Round-by-round redesign of a nanobody against a MIP18 family-like protein

The target is the MIP18 family-like domain-containing protein from Companilactobacillus, and the chain used here may be only one domain of it. The binder is a nanobody of 112 residues. Residues are numbered sequentially along each chain, so binder positions do not follow an antibody numbering scheme.

Target sequence: MDKQIDVADQRAGDIMCALQSVVDPELGVDVVNLGMIYGVEIKDNVCEITMTLTHMWCPVSDYLKVAIDKAAISVEGIDRCNIKLVWEPKWTVDKMSRVARIAMNLE

Starting binder sequence: EVQLVESGGGLVQAGGSLRLSCVASGIGLLFRWIAWYRQPPGNERDWVATIFGTMTRYADSVKGRFTVSRDNAKNTLYLQMNSLEPEDTATYYCWDFVKQIWGQGTLVTVSS

A model of the two together, with the target as the first chain:
């Protein structure tokens, strides 16, 4: 197969699972359920995490980046993690999981 | 190279149904957010629906009528459009949150 399409790289799923342990200290919800993680890609043993923040000027962004990096490299076969911050589309409460919205009294 | 290619557009009568496809190449669709947008003639692009894993979201204007789904084996995103109205006439695009890219679009025309 000439295209680099990986229908499922198990490490990407393991990284998403590990990221559920990274809790935003302001909101008390993990970054995955907050809808902040737009995607995970793996090339060789390097993980690239594309994410956003709930606000463009987020005071906990450095904490989250460190925690996300630590969680990602905890997955076997991942040597390094690159975090790509994007602002399109902007984060909205609609990106939170239903469980997270209920826990925060948004439903 | 990374591409998103939409297809399945066409002319359909009001009340009808149509299924759009977005085939991805150079990327996998698992573990990322992908969305459908539409651009009515002479207007800006509007968000339609988003999927991430099993989680889906819909704009109020299409909720209950449109369903987004994914076939991982075919690396394809679908938009099932039911109960189509003339106001649904637009060019439909898929958008990848990770690569920040659009497809070329597929035109849907709903006649009365």
């Amino acid at each position: 197969m000439d295209k680099q399409i990986d229908v499922a790289d198990q490490r990407a799923g393991d990284i998403m699972c590990a990221l559920q342990s990274v809790v935003d200290p302001e909101l008390g919800v993990d970054v995955v359920n907050l809808g902040m993680i737009y995607g995970v890609e793996i090339k060789d043993n390097v993980c690239e995490i594309t994410m956003t923040l709930t606000h463009m000027w987020c005071p906990v962004s450095d904490y989250l980046k460190v925690a996300i990096d630590k969680a990602a490299i905890s997955v076997e076969g991942i040597d390094r993690c690159n975090i790509k911050l994007v602002w399109e589309p902007k984060w909205t409460v609609d990106k939170m999981s239903r469980v997270a919205r209920i826990a925060m009294n948004l439903e | 190279e990374v591409q998103l290619v939409e297809s399945g557009g066409g002319l359909v009568q009001a009340g009808g149904s149509l299924r759009l496809s977005c085939v991805a190449s150079g990327i996998g669709l698992l573990f990322r957010w992908i969305a459908w947008y539409r651009q009515p003639p002479g207007n800006e692009r509007d968000w339609v629906a988003t999927i991430f894993g099993t989680m889906t979201r819909y704009a109020d204007s299409v909720k209950g009528r449109f369903t987004v789904s994914r076939d991982n084996a075919k690396n394809t995103l679908y938009l099932q459009m039911n109960s189509l109205e003339p106001e649904d006439t637009a060019t439909y695009y898929c958008w990848d949150f990770v690569k920040q890219i659009w497809g070329q679009g597929t035109l849907v025309t709903v006649s009365s």

The structures are computed models, and every outcome is a predicted change in binding; nothing here has been measured.

The starting design lays its first and third loops (CDR1 and CDR3) against the target strand Y38 to E41. In CDR1, binder F31 rests on target A12 and G13, and its backbone pairs with that of V40. Binder R32 forms a salt bridge with target E41, while W33 sits among G35, Y38 and K95. In CDR2, F52 lies on target M16, and the side chain of R57 reaches the backbone of D94, with the like-charged R101 close by. In CDR3, F97 covers target Y38 and P89, V98 fits against G39, E41 and T50, K99 makes a second salt bridge with E41, and Q100 bonds to the backbone of E88. Each round below tests one or more swaps on the reference, the best design so far.

Round 1. The swaps are F52Y in CDR2 and V98F in CDR3. Together they are predicted to diminish binding, so the starting design remains the reference. Before the change, F52 rests on target M16, and V98 packs on G39, E41 and T50 while its backbone bonds to K84. The model gives no reliable placement for either new side chain. Phenylalanine is much bulkier than valine, so crowding at 98 is a possible cause, but the two swaps cannot be separated.

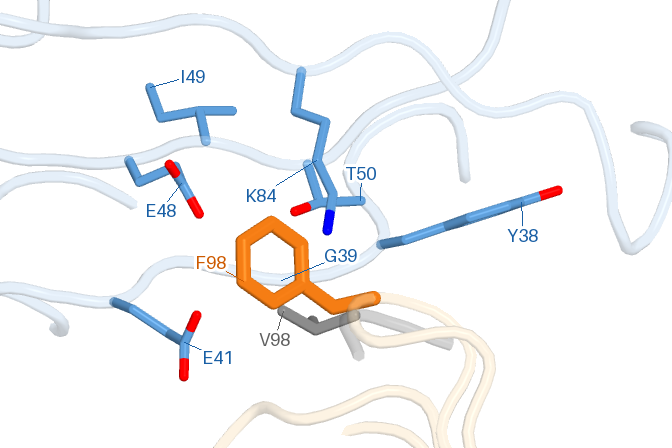
Close-up of V98F laid onto the earlier design's pose, with the old side chain gray, the new one orange and target residues including G39, E41, T50 and K84 blue. Throughout, dashed lines are the polar contacts of just the one model drawn; the description keeps to bonds found in a majority of the models.

Round 2. Two CDR3 swaps, V98S and Q100Y, are made together. The modelled interface deteriorates, and neither is kept. In the reference, V98 offers a nonpolar surface to target G39, E41 and T50, and Q100 packs on V86 while its side chain bonds to the backbone of E88. The new contacts cannot be read with confidence. Tyrosine lacks glutamine's amide group, so losing the bond to E88 may contribute.

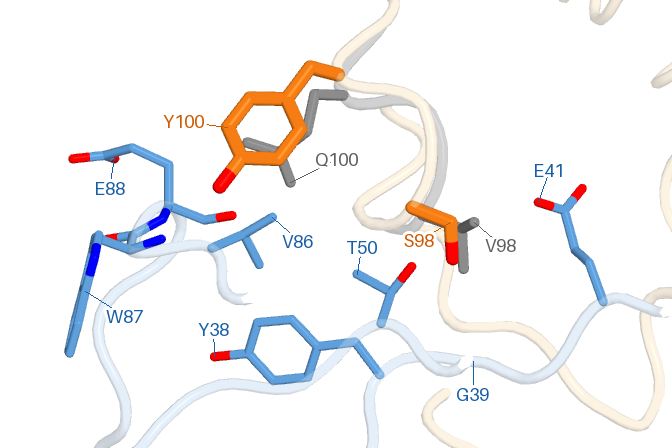
Close-up of V98S and Q100Y laid onto the earlier design's pose, with target residues including T50, V86 and E88.

Round 3. F31Y in CDR1 is paired with F97Y in CDR3. The pair is predicted to be advantageous, and both tyrosines enter the reference. Y31 keeps the packing on target A12 and G13 and the backbone pairing with V40, and adds contact with D9. Y97 stays on Y38 and P89, as F97 did. Each swap retains the aromatic ring and adds a polar hydroxyl, which may suit the mixed surface here, though the contacts do not show which one matters more.

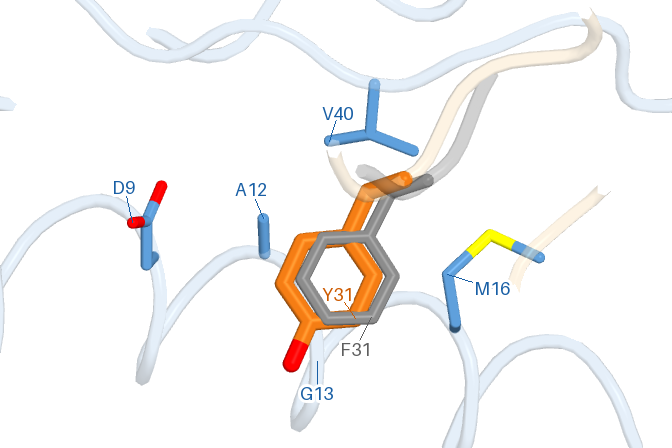
Close-up of F31Y beside target residues D9, A12, G13, M16 and V40.

Round 4. Three swaps are combined: W33F in CDR1, R57N in CDR2 and V98A in CDR3. The modelled interface improves, and all three are carried forward. F33 still packs on target G35, Y38 and K95 and keeps its backbone pairing with Y38, but gives up the side-chain bond that W33 made to the backbone of I37. N57 holds the backbones of D94 and M96, as R57 did, and now also bonds to R101. A98 touches Y38 and T50, without V98's backbone bond to K84. Replacing a positive charge near R101 with a neutral amide is a likely help, but credit belongs to the set.

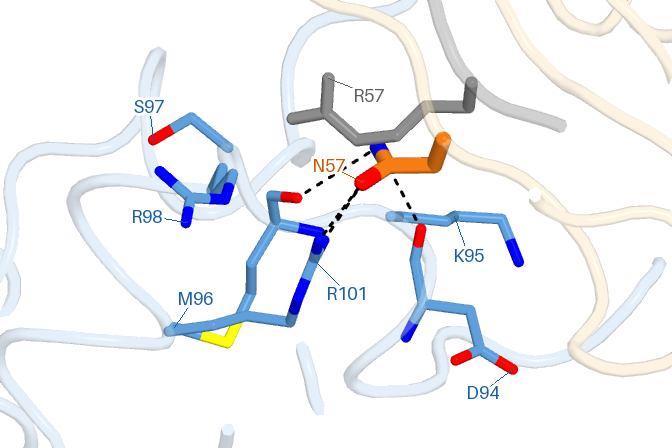
Close-up of R57N beside target residues D94, M96, S97 and R101.

Round 5. R32L in CDR1 is tested with M55H in CDR2. The pair is predicted to be strongly damaging, and the reference is unchanged. R32 had both packed on target E41 and formed a salt bridge with it; M55 had rested on S97. Neither replacement settles into a dependable position in the model. Leucine can offer E41 no charge or hydrogen bond, which probably accounts for some of the loss.

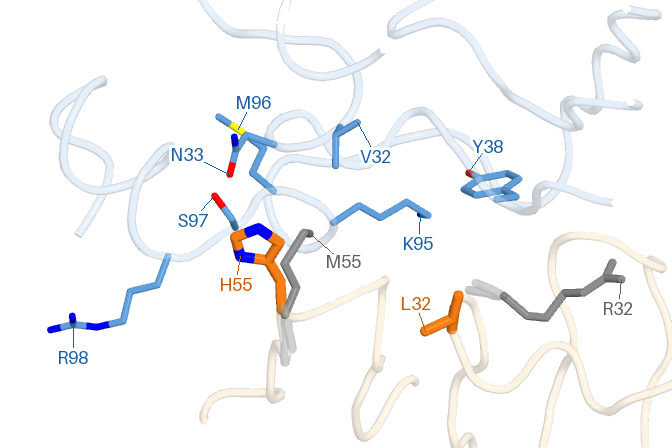
Close-up of R32L and M55H laid onto the earlier design's pose, with target residues including V32, Y38, S97 and R98.

Round 6. R32H in CDR1 joins G53L in CDR2. This combination is predicted to boost binding by a large margin, and both swaps are adopted. H32 replaces the salt bridge with a hydrogen bond to target E41 and still packs against it. L53 only grazes M16 and V32, where G53 had no steady contact. Nearby, F52 gains contact with I37, while F33 loses G35. The added nonpolar surface at 53 may help, but these modest contact changes do not fully explain so large a gain.

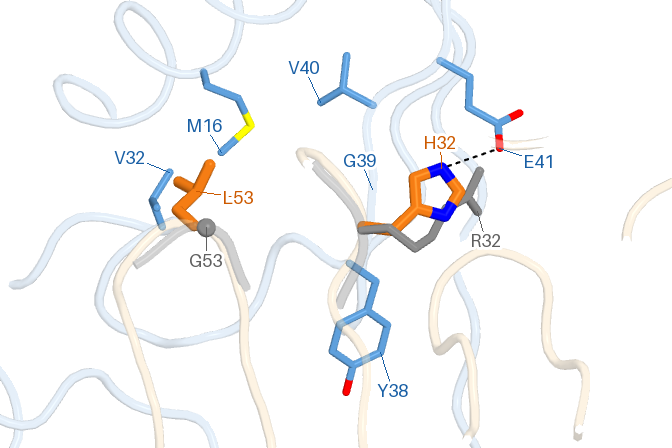
Close-up of R32H and G53L beside target residues including M16, V32, G39 and E41.

Round 7. Y97I and A98M alter neighbouring CDR3 positions. Binding is predicted to weaken, and the reference stands. I97 keeps target Y38 and P89 but loses Y97's contact with K95. M98 reaches further than A98, touching Y38, G39, V40, E41, E48 and T50, while Q100 loses V86. More contacts therefore do not bring a better prediction. Isoleucine lacks tyrosine's ring and hydroxyl, which may be part of the cost.

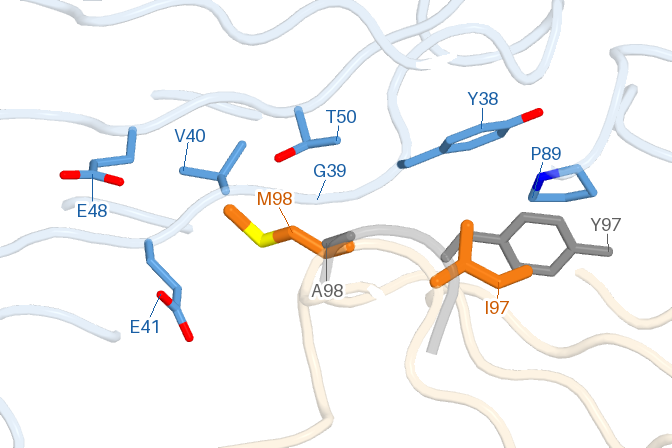
Close-up of Y97I and A98M beside target residues including Y38, E41, E48, T50 and P89.

Round 8. Y97I returns, now with N57D in CDR2. The two are predicted to be severely damaging, and neither is retained. N57 had bonded to the backbones of target D94 and M96 and to R101; Y97 had covered Y38, P89 and K95. No trustworthy contacts can be read for the replacements. An acid at 57 would sit close to the acidic D94, a plausible penalty, although R101 is also near and could offset it.

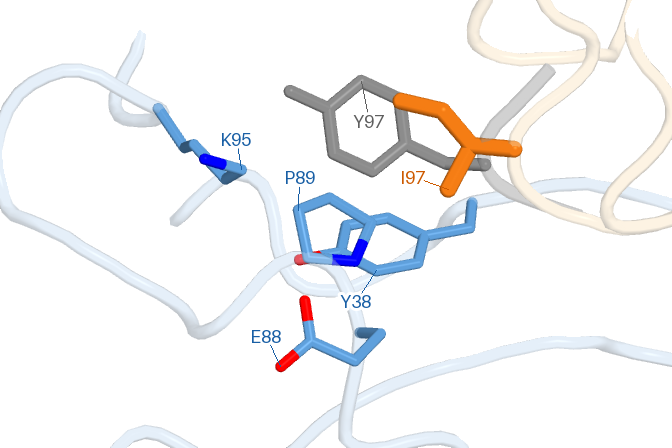
Close-up of Y97I beside target residues Y38, E88, P89 and K95.

Round 9. In CDR1, H32R is combined with F33P. The modelled interface deteriorates sharply, and the reference keeps H32 and F33. H32 had bonded to target E41, while F33 had packed on Y38 and K95 and paired its backbone with Y38. The placement of both new residues is uncertain. Proline's rigid backbone is poorly suited to such pairing, so F33P is a reasonable suspect; arginine at 32 was accommodated in the starting design.

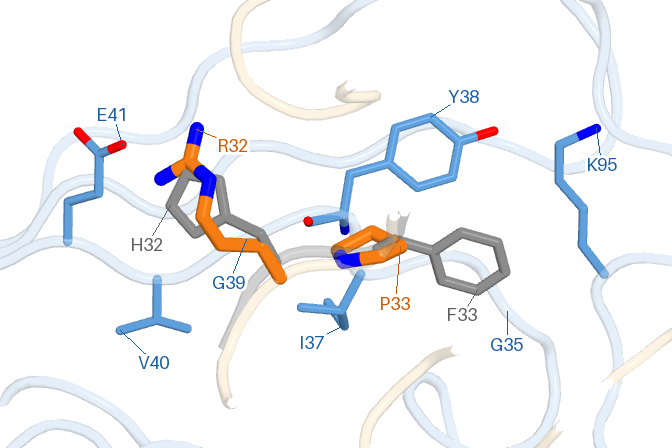
Close-up of H32R and F33P laid onto the earlier design's pose, with target residues including Y38, E41 and K95.

Round 10. F33R in CDR1 accompanies Y97H in CDR3. Binding is predicted to fall heavily, and both are dropped. R33 keeps the backbone pairing and packing with target Y38, and its side chain bonds to the backbone of K95. H97 holds Y38 and P89 but loses K95. Elsewhere, N57 loses its bond to M96, and A98 loses Y38 and T50. Bringing arginine's positive charge beside K95 may be unfavorable despite the new bond.

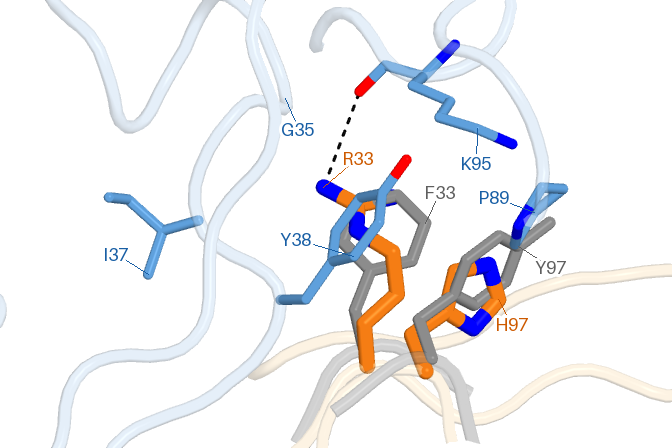
Close-up of F33R and Y97H beside target residues G35, I37, Y38, P89 and K95.

Round 11. The swaps are L29S and H32V in CDR1 and M55L in CDR2. The trio is predicted to be highly damaging, so the reference does not move. L29 had no steady target contact, H32 bonded to and packed on target E41, and M55 lay on S97. The model leaves all three replacements poorly defined. Valine cannot replace histidine's hydrogen bond to E41, a likely contributor.

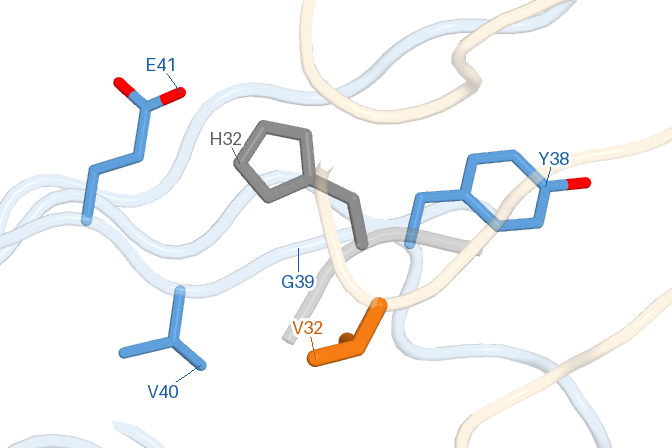
Close-up of H32V laid onto the earlier design's pose, with target residues Y38, G39, V40 and E41.

Round 12. G26P in CDR1 is made with Y97R in CDR3. Predicted binding drops steeply, and neither swap is accepted. G26 had no steady contact with the target, whereas Y97 packed on Y38, P89 and K95. The new interface is not resolved with confidence. Arginine would place a positive charge near the like-charged K95, one possible reason, but an effect of proline at 26 cannot be excluded.

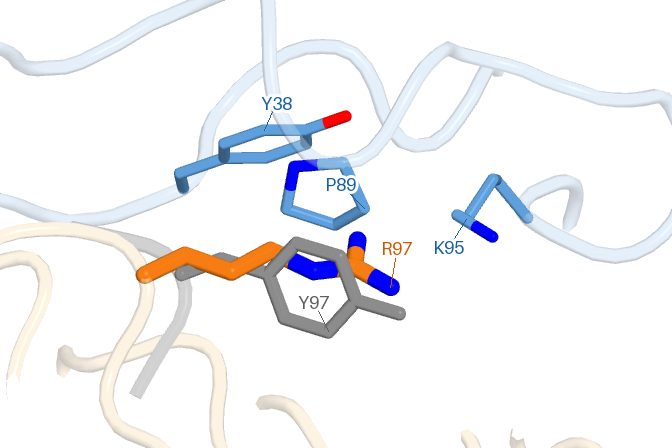
Close-up of Y97R beside target residues Y38, P89 and K95.

Round 13. G28N in CDR1 is joined by F52L in CDR2. The modelled interface improves, and the pair becomes part of the reference. G28 had merely brushed target I5; the side chain of N28 bonds to the backbone of V7. L52 touches M16, V32 and I37 only lightly, where F52 had packed on M16 and I37. Meanwhile L53 settles on M16, M55 reaches V32, and H32 gains G39. The new polar bond at 28 is a plausible benefit, though the swaps were not tested apart.

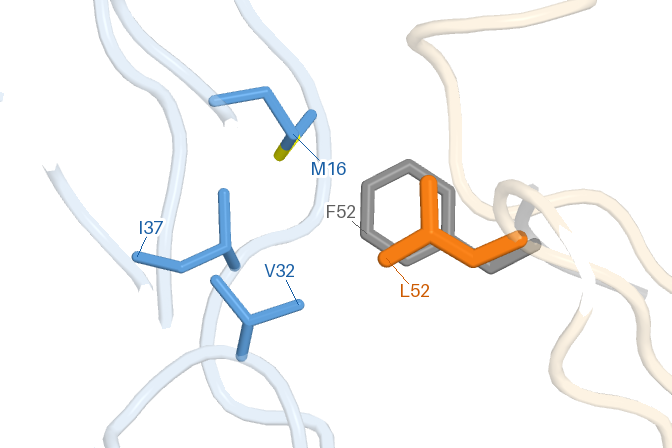
Close-up of F52L beside target residues M16, V32 and I37.

Round 14. Y97R is tried again, with K99L beside it in CDR3. The pair is predicted to be very damaging, and the reference holds. Y97 had packed on target Y38, P89 and K95, and K99 had formed a salt bridge with E41. Neither new side chain has a reliable modelled position. Leucine carries no charge to pair with E41, so loss of the salt bridge probably counts.

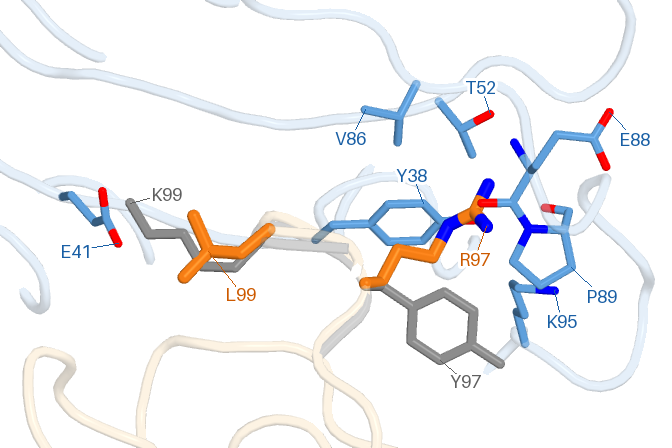
Close-up of Y97R and K99L laid onto the earlier design's pose, with target residues including Y38, E41, P89 and K95.

Round 15. Y31P and F33I in CDR1 are combined with Y97W in CDR3. Binding is predicted to diminish greatly, and none of the three is kept. Y31 had packed on target A12, G13 and M16 and paired its backbone with V40; F33 had done likewise with Y38 while packing on K95; Y97 had covered Y38, P89 and K95. The replacement contacts are unclear. Proline may disrupt the pairing at 31, but the result does not isolate it.

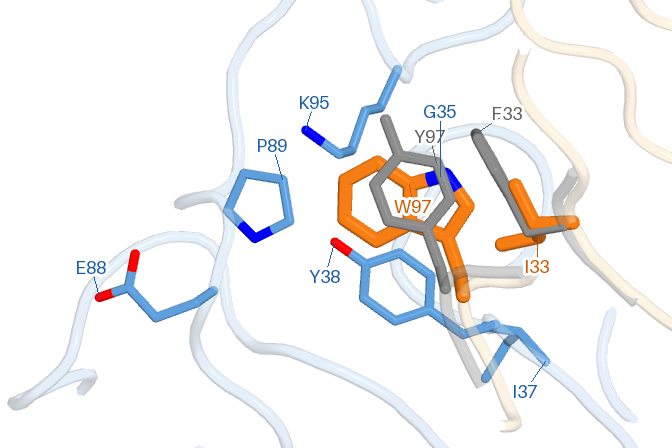
Close-up of F33I and Y97W laid onto the earlier design's pose, with target residues including I37, Y38, P89 and K95.

Round 16. N28D and Y31R both fall in CDR1. The modelled interface is far poorer, and the reference is retained. N28 had bonded to the backbone of target V7, and Y31 had packed on A12, G13 and M16. Neither substitute can be placed dependably. A charged arginine is a doubtful match for this largely nonpolar patch, while the contacts leave the effect of aspartate at 28 open.

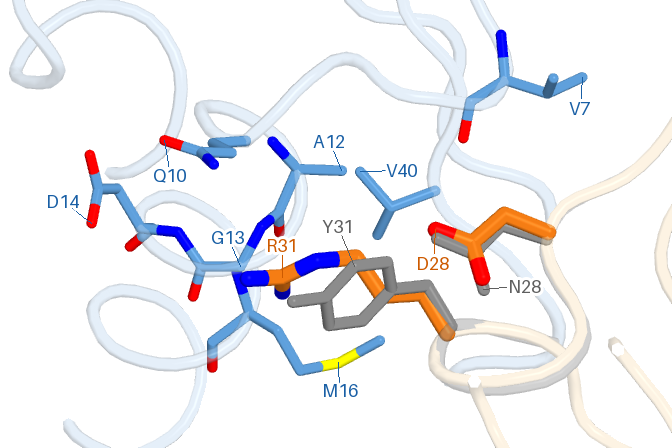
Close-up of N28D and Y31R laid onto the earlier design's pose, with target residues including V7, A12, G13, M16 and V40.

Round 17. N28G in CDR1 is paired with L53Y in CDR2. The change is predicted to be profoundly damaging, and both are rejected. G28 only skims target V7, without N28's side-chain bond. Y53 finds no steady partner, whereas L53 had packed on M16. Losing both contacts at once fits the decline, though their separate shares are unknown.

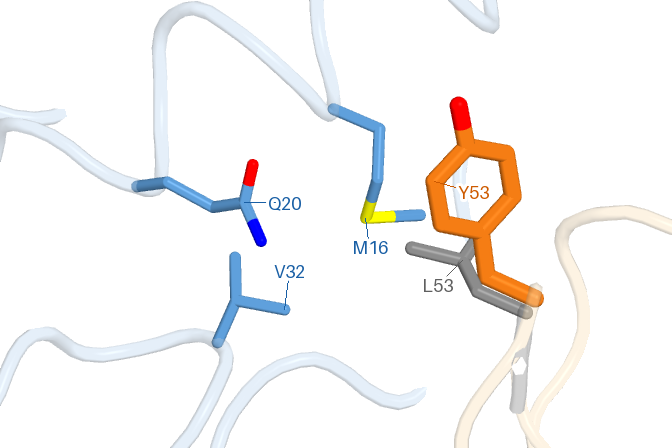
Close-up of L53Y beside target residues M16, Q20 and V32.

The overall best is the design formed in round 13, predicted to bind far better than the starting one. It carries G28N, F31Y, R32H, W33F, F52L, G53L, R57N, F97Y and V98A.

Final binder sequence: EVQLVESGGGLVQAGGSLRLSCVASGINLLYHFIAWYRQPPGNERDWVATILLTMTNYADSVKGRFTVSRDNAKNTLYLQMNSLEPEDTATYYCWDYAKQIWGQGTLVTVSS

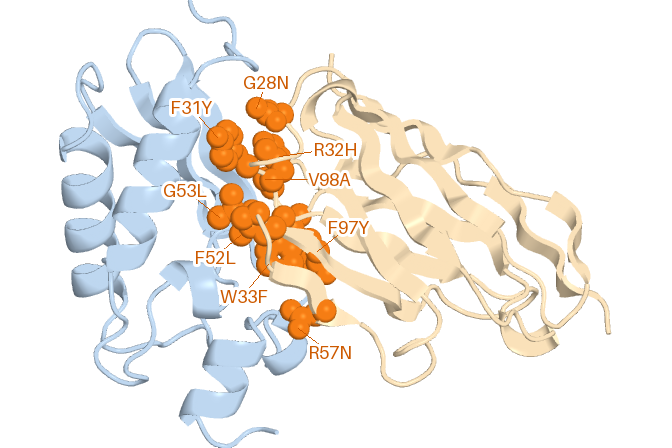
The whole final complex, with the target pale blue, the binder pale orange and the side chains that differ from the start shown as orange spheres.

What the predictions favor is a binder whose CDR1 and CDR3 hold the target strand Y38 to E41 while CDR2 covers M16 and the D94 to S97 region. At binder position 31, an aromatic residue suits A12, G13 and M16, with tyrosine in the best design; proline and arginine appear only in losing combinations. At 33, phenylalanine packs on Y38 and K95, and proline, arginine and isoleucine all accompany losses. Position 32 faces E41 and favors a side chain that can bond to it: histidine is in the best design, arginine served in the start, and leucine and valine fare badly in company.

In CDR3, tyrosine at 97 is favored over isoleucine, histidine, arginine and tryptophan, though each was tested alongside other swaps. Position 98 seems to want a small, nonpolar residue: alanine is kept, while phenylalanine, methionine and serine sit in weaker designs. Lysine at 99 and glutamine at 100 are worth preserving for their bonds to E41 and E88.

Around the edge, asparagine at 28 and 57 supplies neutral polar contacts to V7 and to D94, M96 and R101, and leucine at 53 gives M16 a nonpolar partner. The predictions advise against adding positive charge near K95, removing E41's polar partners, or placing proline where the CDR1 backbone pairs with the target. Because nearly every lesson comes from combined swaps, each is a guide for the next design rather than a settled rule.